Engineer: The target is restriction endonuclease subunit S from Glaesserella parasuis.

Target sequence: MEVINLEPPNYISTENLLSDYGGVTASNKLPTTEKVTAYKKNDILVSNIRPYLKKVWQADKNGGASNDIIIIRAKPSINISFLSFAIKNDDFIDYMMKGAKGVKMPRGDLNLISIFPVAVPTSPKEQQAIADCLSSLDNLINEQNERIGRLKTHKKGLMQQLFPNI

Starting minibinder: MDERRRRIAELFEELREEFSKEPGWTLIPPGSFLNEDIDEFTDEELEAIIDLLAEMLERRRRRRRR

Folding the sequences together gives this model.
Amino acid sequence: MEVINLEPPNYISTENLLSDYGGVTASNKLPTTEKVTAYKKNDILVSNIRPYLKKVWQADKNGGASNDIIIIRAKPSINISFLSFAIKNDDFIDYMMKGAKGVKMPRGDLNLISIFPVAVPTSPKEQQAIADCLSSLDNLINEQNERIGRLKTHKKGLMQQLFPNI
Amino acid sequence: MDERRRRIAELFEELREEFSKEPGWTLIPPGSFLNEDIDEFTDEELEAIIDLLAEMLERRRRRRRR
């Protein structure tokens, strides 16, 4: 896609993907290039740099990604939410790290990912139930992190009020 | 049909059989979940894939024998 058509919050580079499957942060920058790789809602974005950092995000919007981001677009026949959690998995990261050390591939790690043996429940209902369960846990984790953030902001404000400027 | 590609298919099928011993689980065949064309692999890439699949199969079989 042309960068002229890209709004900064929709540009994703490796710095916008949070470590340890932590999700995404909004970009305030655009790349200096004229073109980037397009991503769509539900695509799974994986950092190709230092896979051990575990930077994986299922997109909730459309946009553009740097060349350092692998874009996984699943067939409609697989539950995309389930696949996203299968990719947010240390077994997948370990597979990526072994392949990256031993092999240079045309179009890089997407070809390697295409052969990753993904284990799934045979029941589509079970796939969705597992995905729903894991999503509910992620939501609870996010809610706790937001609460912690608000407490930290409050503490910082009190320290600024209680301690004199020099 | 390339001997290396044949070996990859054989290794994946053995892995799928091992995973299917878990009630209600299976493995998705290679390339079947991506909505993208897959480029050709070089011979070196094919050898690395064979090595990775063989290691995964051996680990799976070792865990079952514990």
């Amino acid at each position: 896609m042309e960068v002229i058509n890209l709004e900064p919050p929709n540009y994703i580079s490796t710095e916008n993907l949070l470590s340890d499957y932590g999700g995404v942060t909004a970009s305030n920058k655009l790349p200096t290039t004229e073109k980037v790789t397009a991503y769509k809602k539900n695509d799974i974005l994986v950092s190709n740099i230092r896979p051990y950092l575990k930077k994986v995000w299922q997109a909730d919007k459309n946009g553009g990604a740097s060349n350092d981001i692998i874009i996984i677009r699943a067939k409609p026949s697989i539950n995309i939410s389930f696949l996203s959690f299968a990719i947010k998995n240390d077994d997948f990261i370990d597979y990526m790290m072994k392949g990256a050390k031993g092999v240079k591939m045309p179009r890089g790690d997407l070809n390697l990912i295409s052969i990753f043996p993904v284990a799934v429940p045979t029941s589509p209902k079970e796939q969705q139930a597992i995905a729903d369960c894991l999503s509910s846990l992620d939501n609870l984790i996010n809610e706790q992190n937001e609460r912690i953030g608000r407490l930290k902001t409050h503490k910082k404000g009190l320290m600024q009020q209680l301690f004199p400027n020099i | 049909m390339d001997e290396r590609r044949r070996r990859i298919a054989e290794l994946f099928e053995e892995l799928r059989e091992e995973f299917s011993k878990e009630p209600g689980w299976t493995l998705i065949p290679p390339g079947s979940f991506l909505n993208e064309d897959i480029d050709e692999f070089t011979d070196e890439e094919l050898e690395a894939i064979i090595d990775l699949l063989a290691e995964m199969l051996e680990r799976r079989r070792r865990r079952r024998r514990r």

Analyst: All structures and effects on binding here are a prediction model's presumably reasonable guesses, not measurements.

Engineer: What do the binder loop mutations P30H and F33M do?

Analyst: Computed binding goes down. P30 originally rests on target I115, and F33 on target L83, I113 and V118. A polar histidine and the loss of an aromatic ring may suit these hydrophobic partners poorly, but the mutant has no reliable placement to show it.

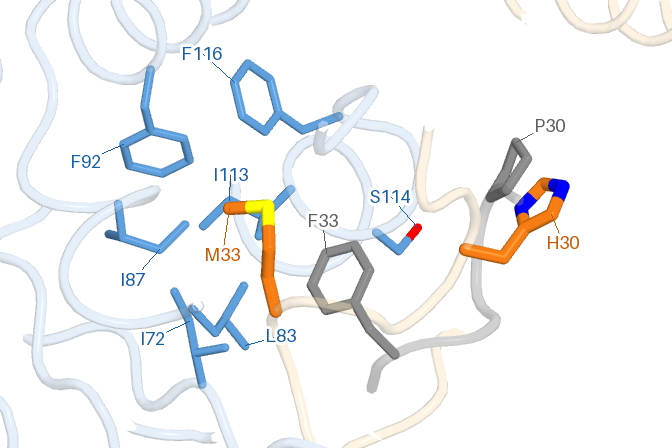
F33M and P30H overlaid on the earlier pose, with old side chains gray, new ones orange, and target residues including L83 and I113 blue. Only one of the repeated predictions is pictured each time, with dashes for its possible hydrogen bonds; the text follows the consensus of the predictions, so the two can differ.

Engineer: How about L34K and F41V in the loop, with R59Y in helix 2?

Analyst: The calculation disfavors them. At the start, L34 touches target S114, F41 touches target N111, and R59 lies near the similarly charged target K98. Any relief from that repulsion may be outweighed by the loop changes, though the new contacts are uncertain.

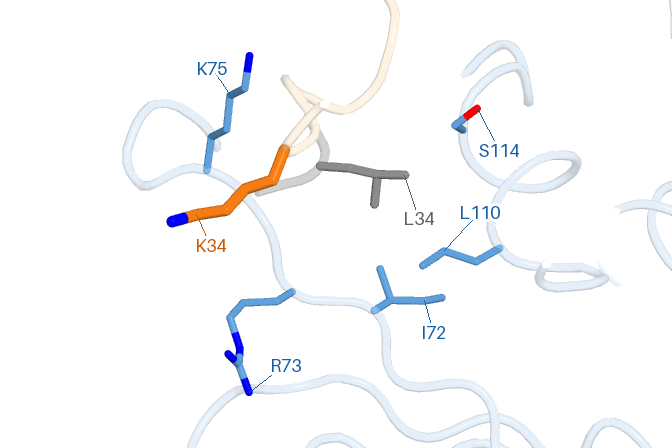
L34K superimposed on the earlier pose, near target R73, L110 and S114.

Engineer: And L34K with S32Y and F41S, all in the loop?

Analyst: Computed binding drops, and the pose is unclear. S32 only grazed target K75. Like the previous mutant, this one charges position 34 and removes the ring beside target N111, so either could be responsible, as could the bulky tyrosine.

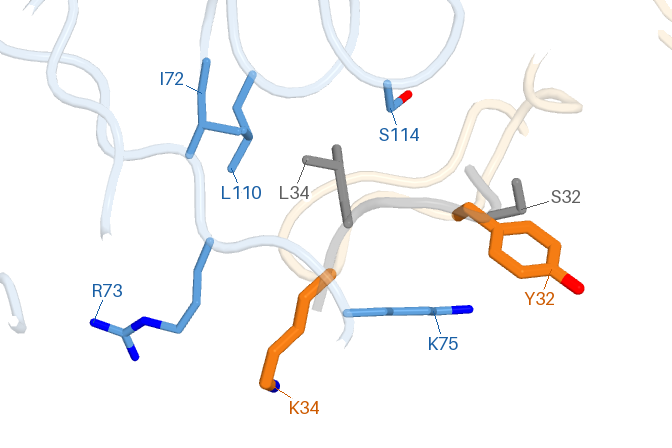
L34K and S32Y on the earlier pose, with target K75 and S114.

Engineer: What about F33T and E40F in the loop, plus L52R in helix 2?

Analyst: This set is disfavored by the calculation, with no dependable pose. E40 hardly reached target N111, but threonine gives up F33's large hydrophobic surface. L52 lay against target Y95 and K98, where arginine might be repelled by the lysine.

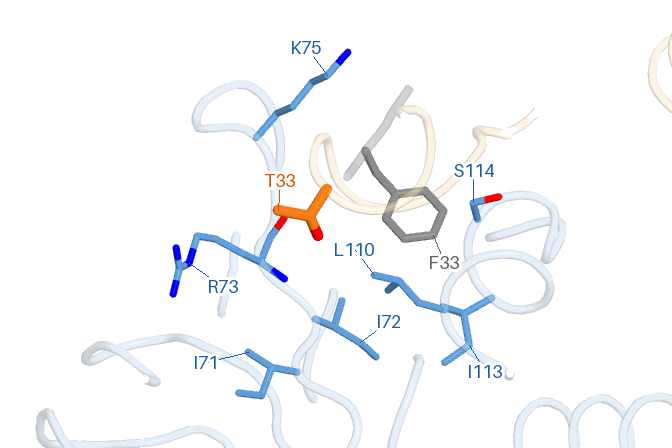
F33T overlaid on the earlier pose, among target I72, L110 and I113.

Engineer: Suppose the binder takes L27K in its strand and P30E in the loop.

Analyst: Computed binding falls. L27 covered target P117 and A119, and P30 met target I115. Charges are plausibly costly against those nonpolar surfaces, although the mutant cannot be placed with confidence.

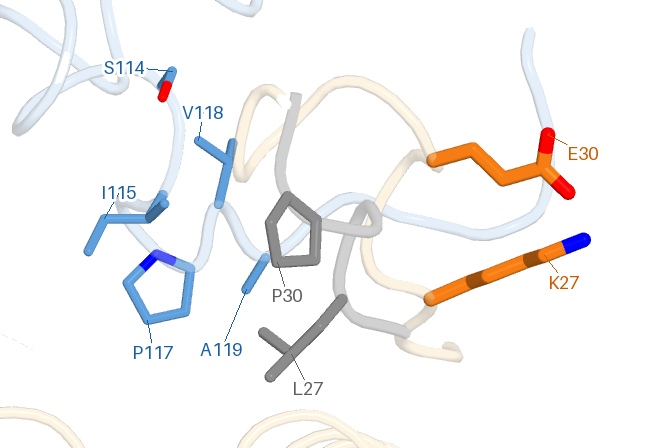
L27K and P30E on the earlier pose, beside target I115, P117 and A119.

Engineer: What happens with F12M in helix 1, F33Y in the loop and E45L in helix 2?

Analyst: The calculation favors the starting design. There, F12 meets target P117 and E45 meets target V103. Methionine removes a ring, while tyrosine adds a hydroxyl among F33's hydrophobic neighbours. Without a trustworthy pose, the cause stays open.

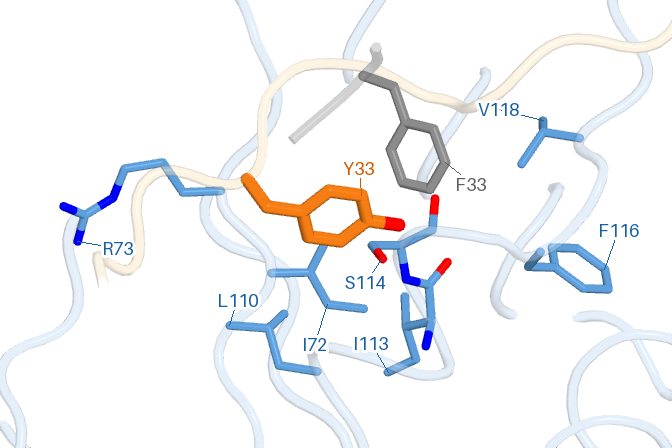
F33Y superimposed on the earlier pose, near target I113 and V118.

Engineer: And G24V before the strand, with F33D and the helix 2 mutation L53I?

Analyst: Computed binding declines, leaving no clear pose. G24 made a backbone hydrogen bond with target T122, and L53 touched target P117. Valine may restrict the backbone, and aspartate probably fits F33's greasy site badly.

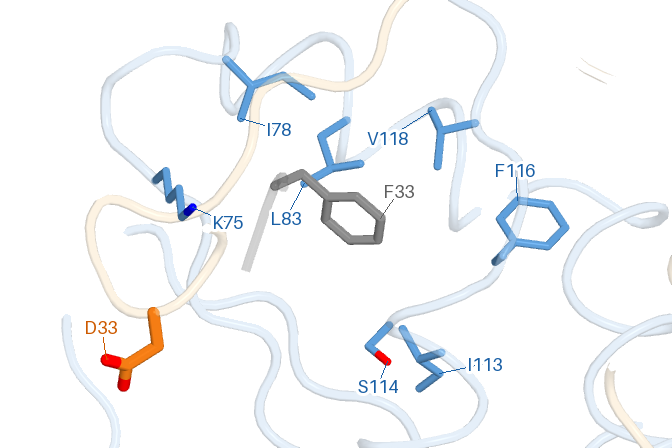
F33D on the earlier pose, with target L83, I113 and V118.

Engineer: What of L15E in helix 1 and E44L in helix 2?

Analyst: They lower computed binding. L15 only brushed target P117, as E44 did target V103, and the new pose is unreliable. The contacts don't explain this result.

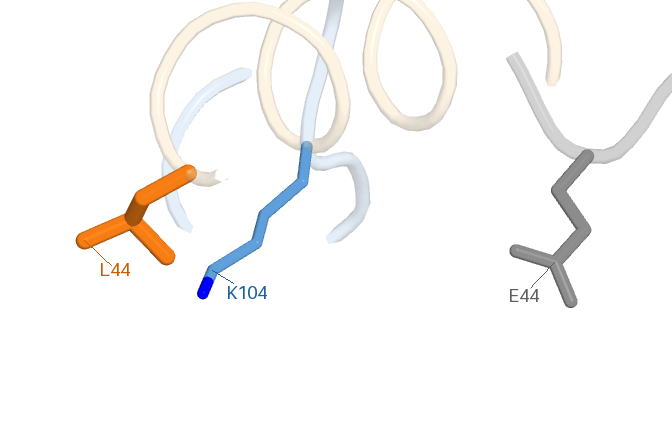
E44L overlaid on the earlier pose, beside target K104.

Engineer: How do L27A and I28V fare in the strand?

Analyst: Computed binding goes up sharply, making this the best design so far. A27 gives up most of leucine's contact with target P117 and A119. V28 keeps the backbone hydrogen bond to target V118 and still touches target I78 and V120. The pose shifts: F12 gains target I115 and P30 gains target S114 and F116, while F33 leaves target L83 and V118. Smaller side chains may let the strand settle differently, but neither mutation is isolated.

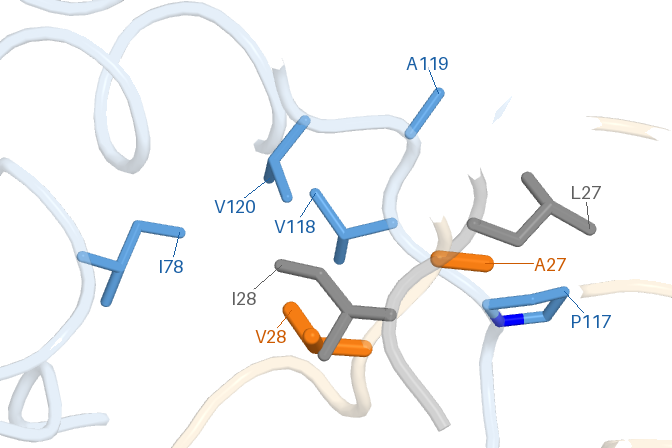
I28V and L27A with target I78, P117, V118 and V120.

Engineer: Building on that, what do F33Y and R59M do?

Analyst: The pair is disfavored by the calculation. F33 now lies among target I70, I72, L110, I113 and S114, of which tyrosine keeps only L110. Binder N35 also loses its hydrogen bond to target I71. M59 removes the charge near target K98 but finds no stable partner.

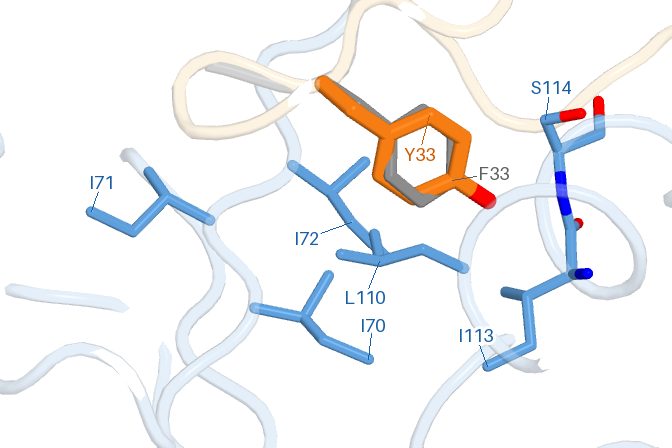
F33Y among target I70, I72, L110 and I113.

Engineer: What about F12W in helix 1 with D39N in the loop?

Analyst: Computed binding rises, and both are carried forward. W12 stays against target P117 and adds a hydrogen bond to the backbone of target I115, which phenylalanine's ring cannot donate. N39 loses a faint contact with target N111, while L34 gains target I113 and S114. The new bond is a plausible contributor, though the mutations come together.

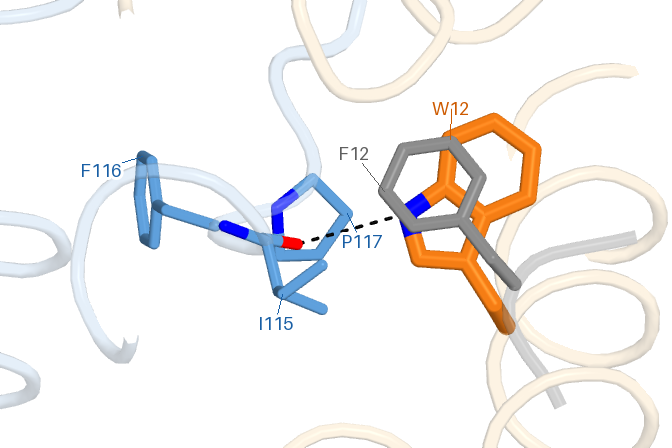
F12W beside target I115, F116 and P117.

Engineer: And F19W in helix 1, A27D in the strand and M56L in helix 2?

Analyst: Computed binding plunges, and no reliable pose remains. F19 sat on target P117 and A119, A27 skimmed target V118 and V120, and M56 met target Y95, F116 and P117. Added bulk, charge or branching could each disturb this nonpolar stretch.

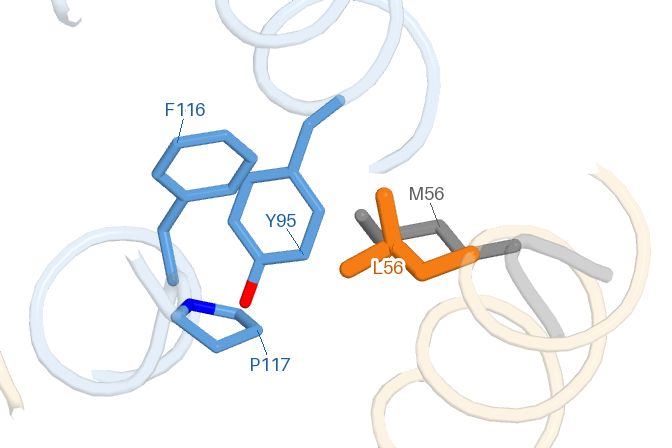
M56L with target Y95, F116 and P117.

Engineer: How about L15I in helix 1, with G31K and F41G in the loop?

Analyst: The calculation strongly disfavors this mutant. I15 gains firmer contact with target P117, and K31 touches target S114 in place of glycine's backbone hydrogen bond to target K75. G41 loses nearly all of the ring's contact with target N111 and I115. Moving glycine's flexibility along the loop may also upset its shape.

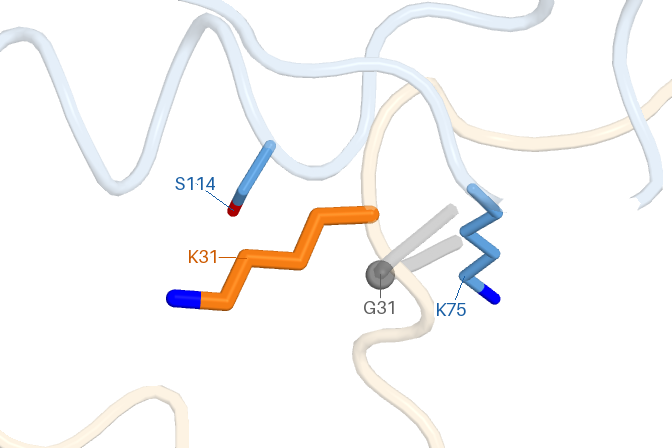
G31K near target K75 and S114.

Engineer: What comes of G24N and P30K, on either side of the strand?

Analyst: A large drop in computed binding. G24 hydrogen-bonded to target T122 through its backbone, and P30 lightly touched target S114 and I115. The new pose is uncertain, but position 24 may need glycine's freedom, and lysine may bring charge into nonpolar surroundings.

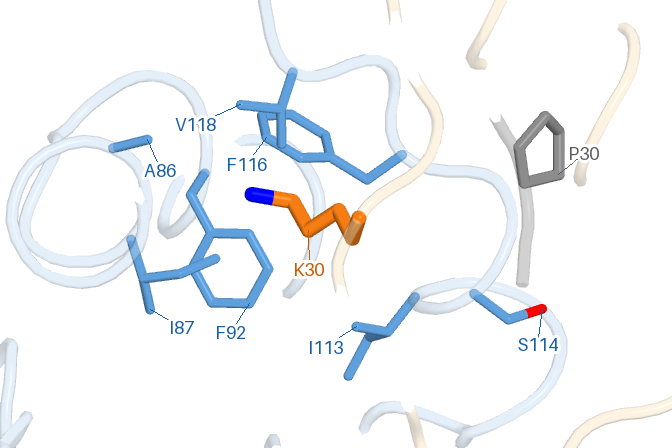
P30K on the earlier pose, among target I87, F92 and F116.

Engineer: And F33S in the loop with L52V in helix 2?

Analyst: Computed binding goes down steeply. In the best design so far, F33 nestles against target I72, L83 and V118 and shares a backbone hydrogen bond with target R73. Serine holds none of these. The shorter V52 keeps target Y95 and K98 but loses G99, so the damage appears mainly in the loop.

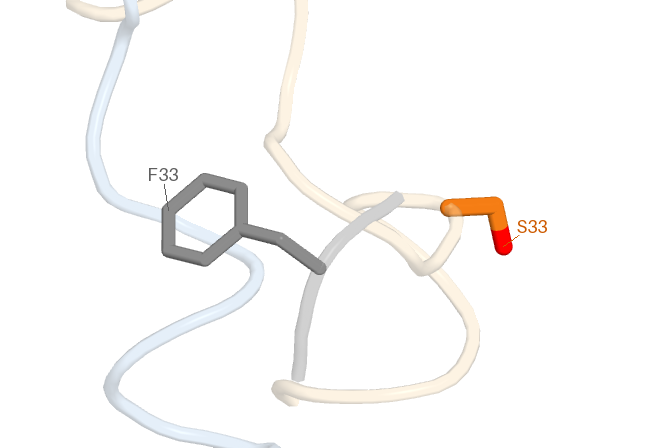
F33S with the old binder overlaid on the new pose, and no target residue near enough to draw.

Engineer: What do P30L in the loop and E45Q in helix 2 give?

Analyst: Computed binding goes up, and both are kept. Where proline only skimmed the surface, L30 reaches target I72, F92, I113 and V118 and forms backbone hydrogen bonds with target S114 and F116. Leucine offers a longer hydrophobic side chain and the backbone NH that proline lacks. Q45 moves its hydrogen bond from target N111 to target D109, which glutamate would tend to repel. Either change could contribute.

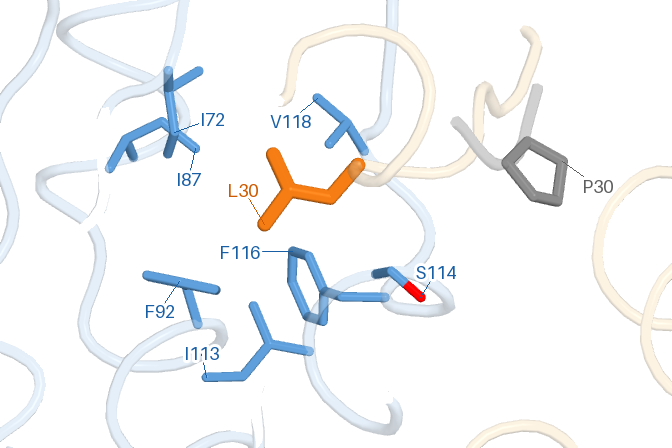
P30L with the old binder overlaid on the new pose, among target I72, F92, I113 and V118.

Engineer: What about W25L and V28F in the strand?

Analyst: Computed binding is about level, so neither is adopted. L25 keeps target A119 but loses tryptophan's contacts with target F82, V120, P121 and I130. F28 makes the same contacts as valine. Gains elsewhere, including F33 against target K75 and V118, may compensate.

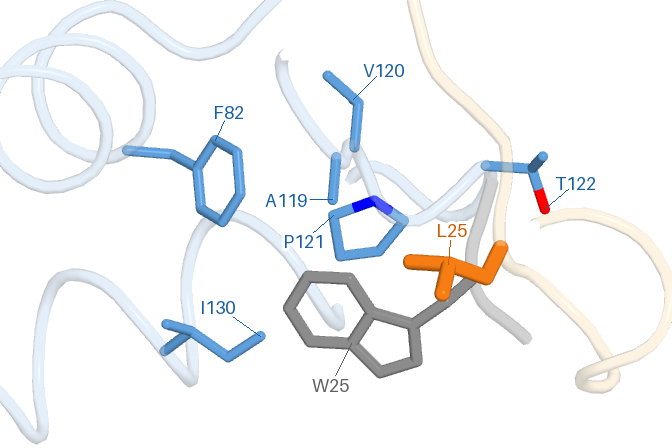
W25L with target F82, A119, P121 and I130.

Engineer: How does F41L in the loop do with I49A in helix 2?

Analyst: The calculation disfavors the pair. L41 retains target N111 but loses target I115, and A49 only grazes target L112 and I115, which isoleucine covered. Binder E40 also loses its backbone hydrogen bond to target N111. Shrinking both side chains may leave this patch too exposed.

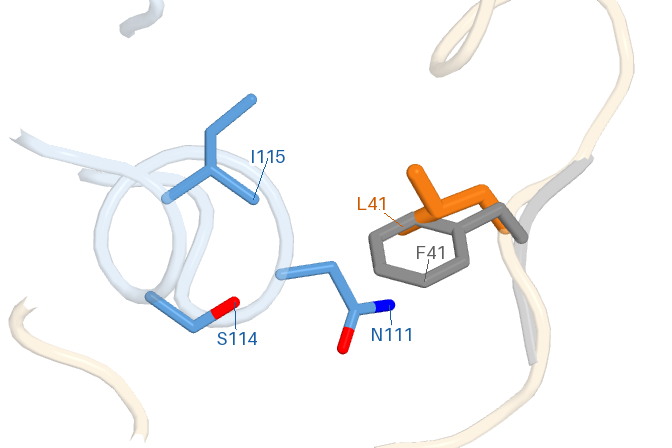
F41L beside target N111, S114 and I115.

Engineer: And I49A with the loop mutations D37N and N39E?

Analyst: This combination is favored by the calculation and is kept. A49 again has little contact with target L112 and I115, and N37, like the aspartate, has no lasting partner. E39 takes over from E40 the backbone hydrogen bond to target N111, while L30 trades target I113 for I87. These exchanges don't clearly explain the gain, but A49 seems tolerable with F41 present.

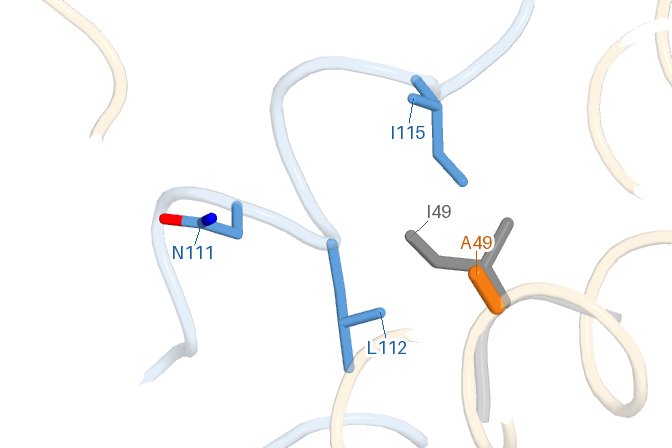
I49A near target N111, L112 and I115.

Engineer: Which design is best overall?

Analyst: The one carrying F12W, L27A, I28V, P30L, D37N, D39E, E45Q and I49A relative to the start. Its computed binding is far higher, and its interface is predicted with confidence.

Final sequence: MDERRRRIAELWEELREEFSKEPGWTAVPLGSFLNENIEEFTDEQLEAAIDLLAEMLERRRRRRRR

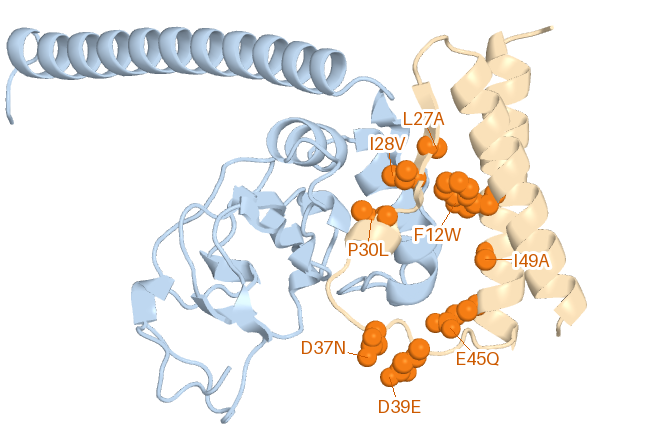
The whole final complex, with the target pale blue, the binder pale orange and side chains changed from the start as orange spheres.

Engineer: What does this target want from a binder?

Analyst: The predictions favor backbone pairing of binder positions 24, 26 and 28 with target T122, V120 and V118, with glycine at 24 and small nonpolar residues at 27 and 28. W25 makes broad contact but appears replaceable, at least alongside V28F. Around target Y95, I115 and P117, they favor hydrophobic cover from binder W12, F19, L52 and M56, with W12 also donating a hydrogen bond.

In the loop, they favor leucine at 30, reaching target I72, I87 and F92, and phenylalanine at 33 and 41. A neutral amide at 45 appears to suit target D109.

The calculation disfavors every mutant that replaces F33 or F41, or puts a charge at 27 or 30, so those are the changes to avoid. Since all these mutations come in combinations, each preference remains an inference.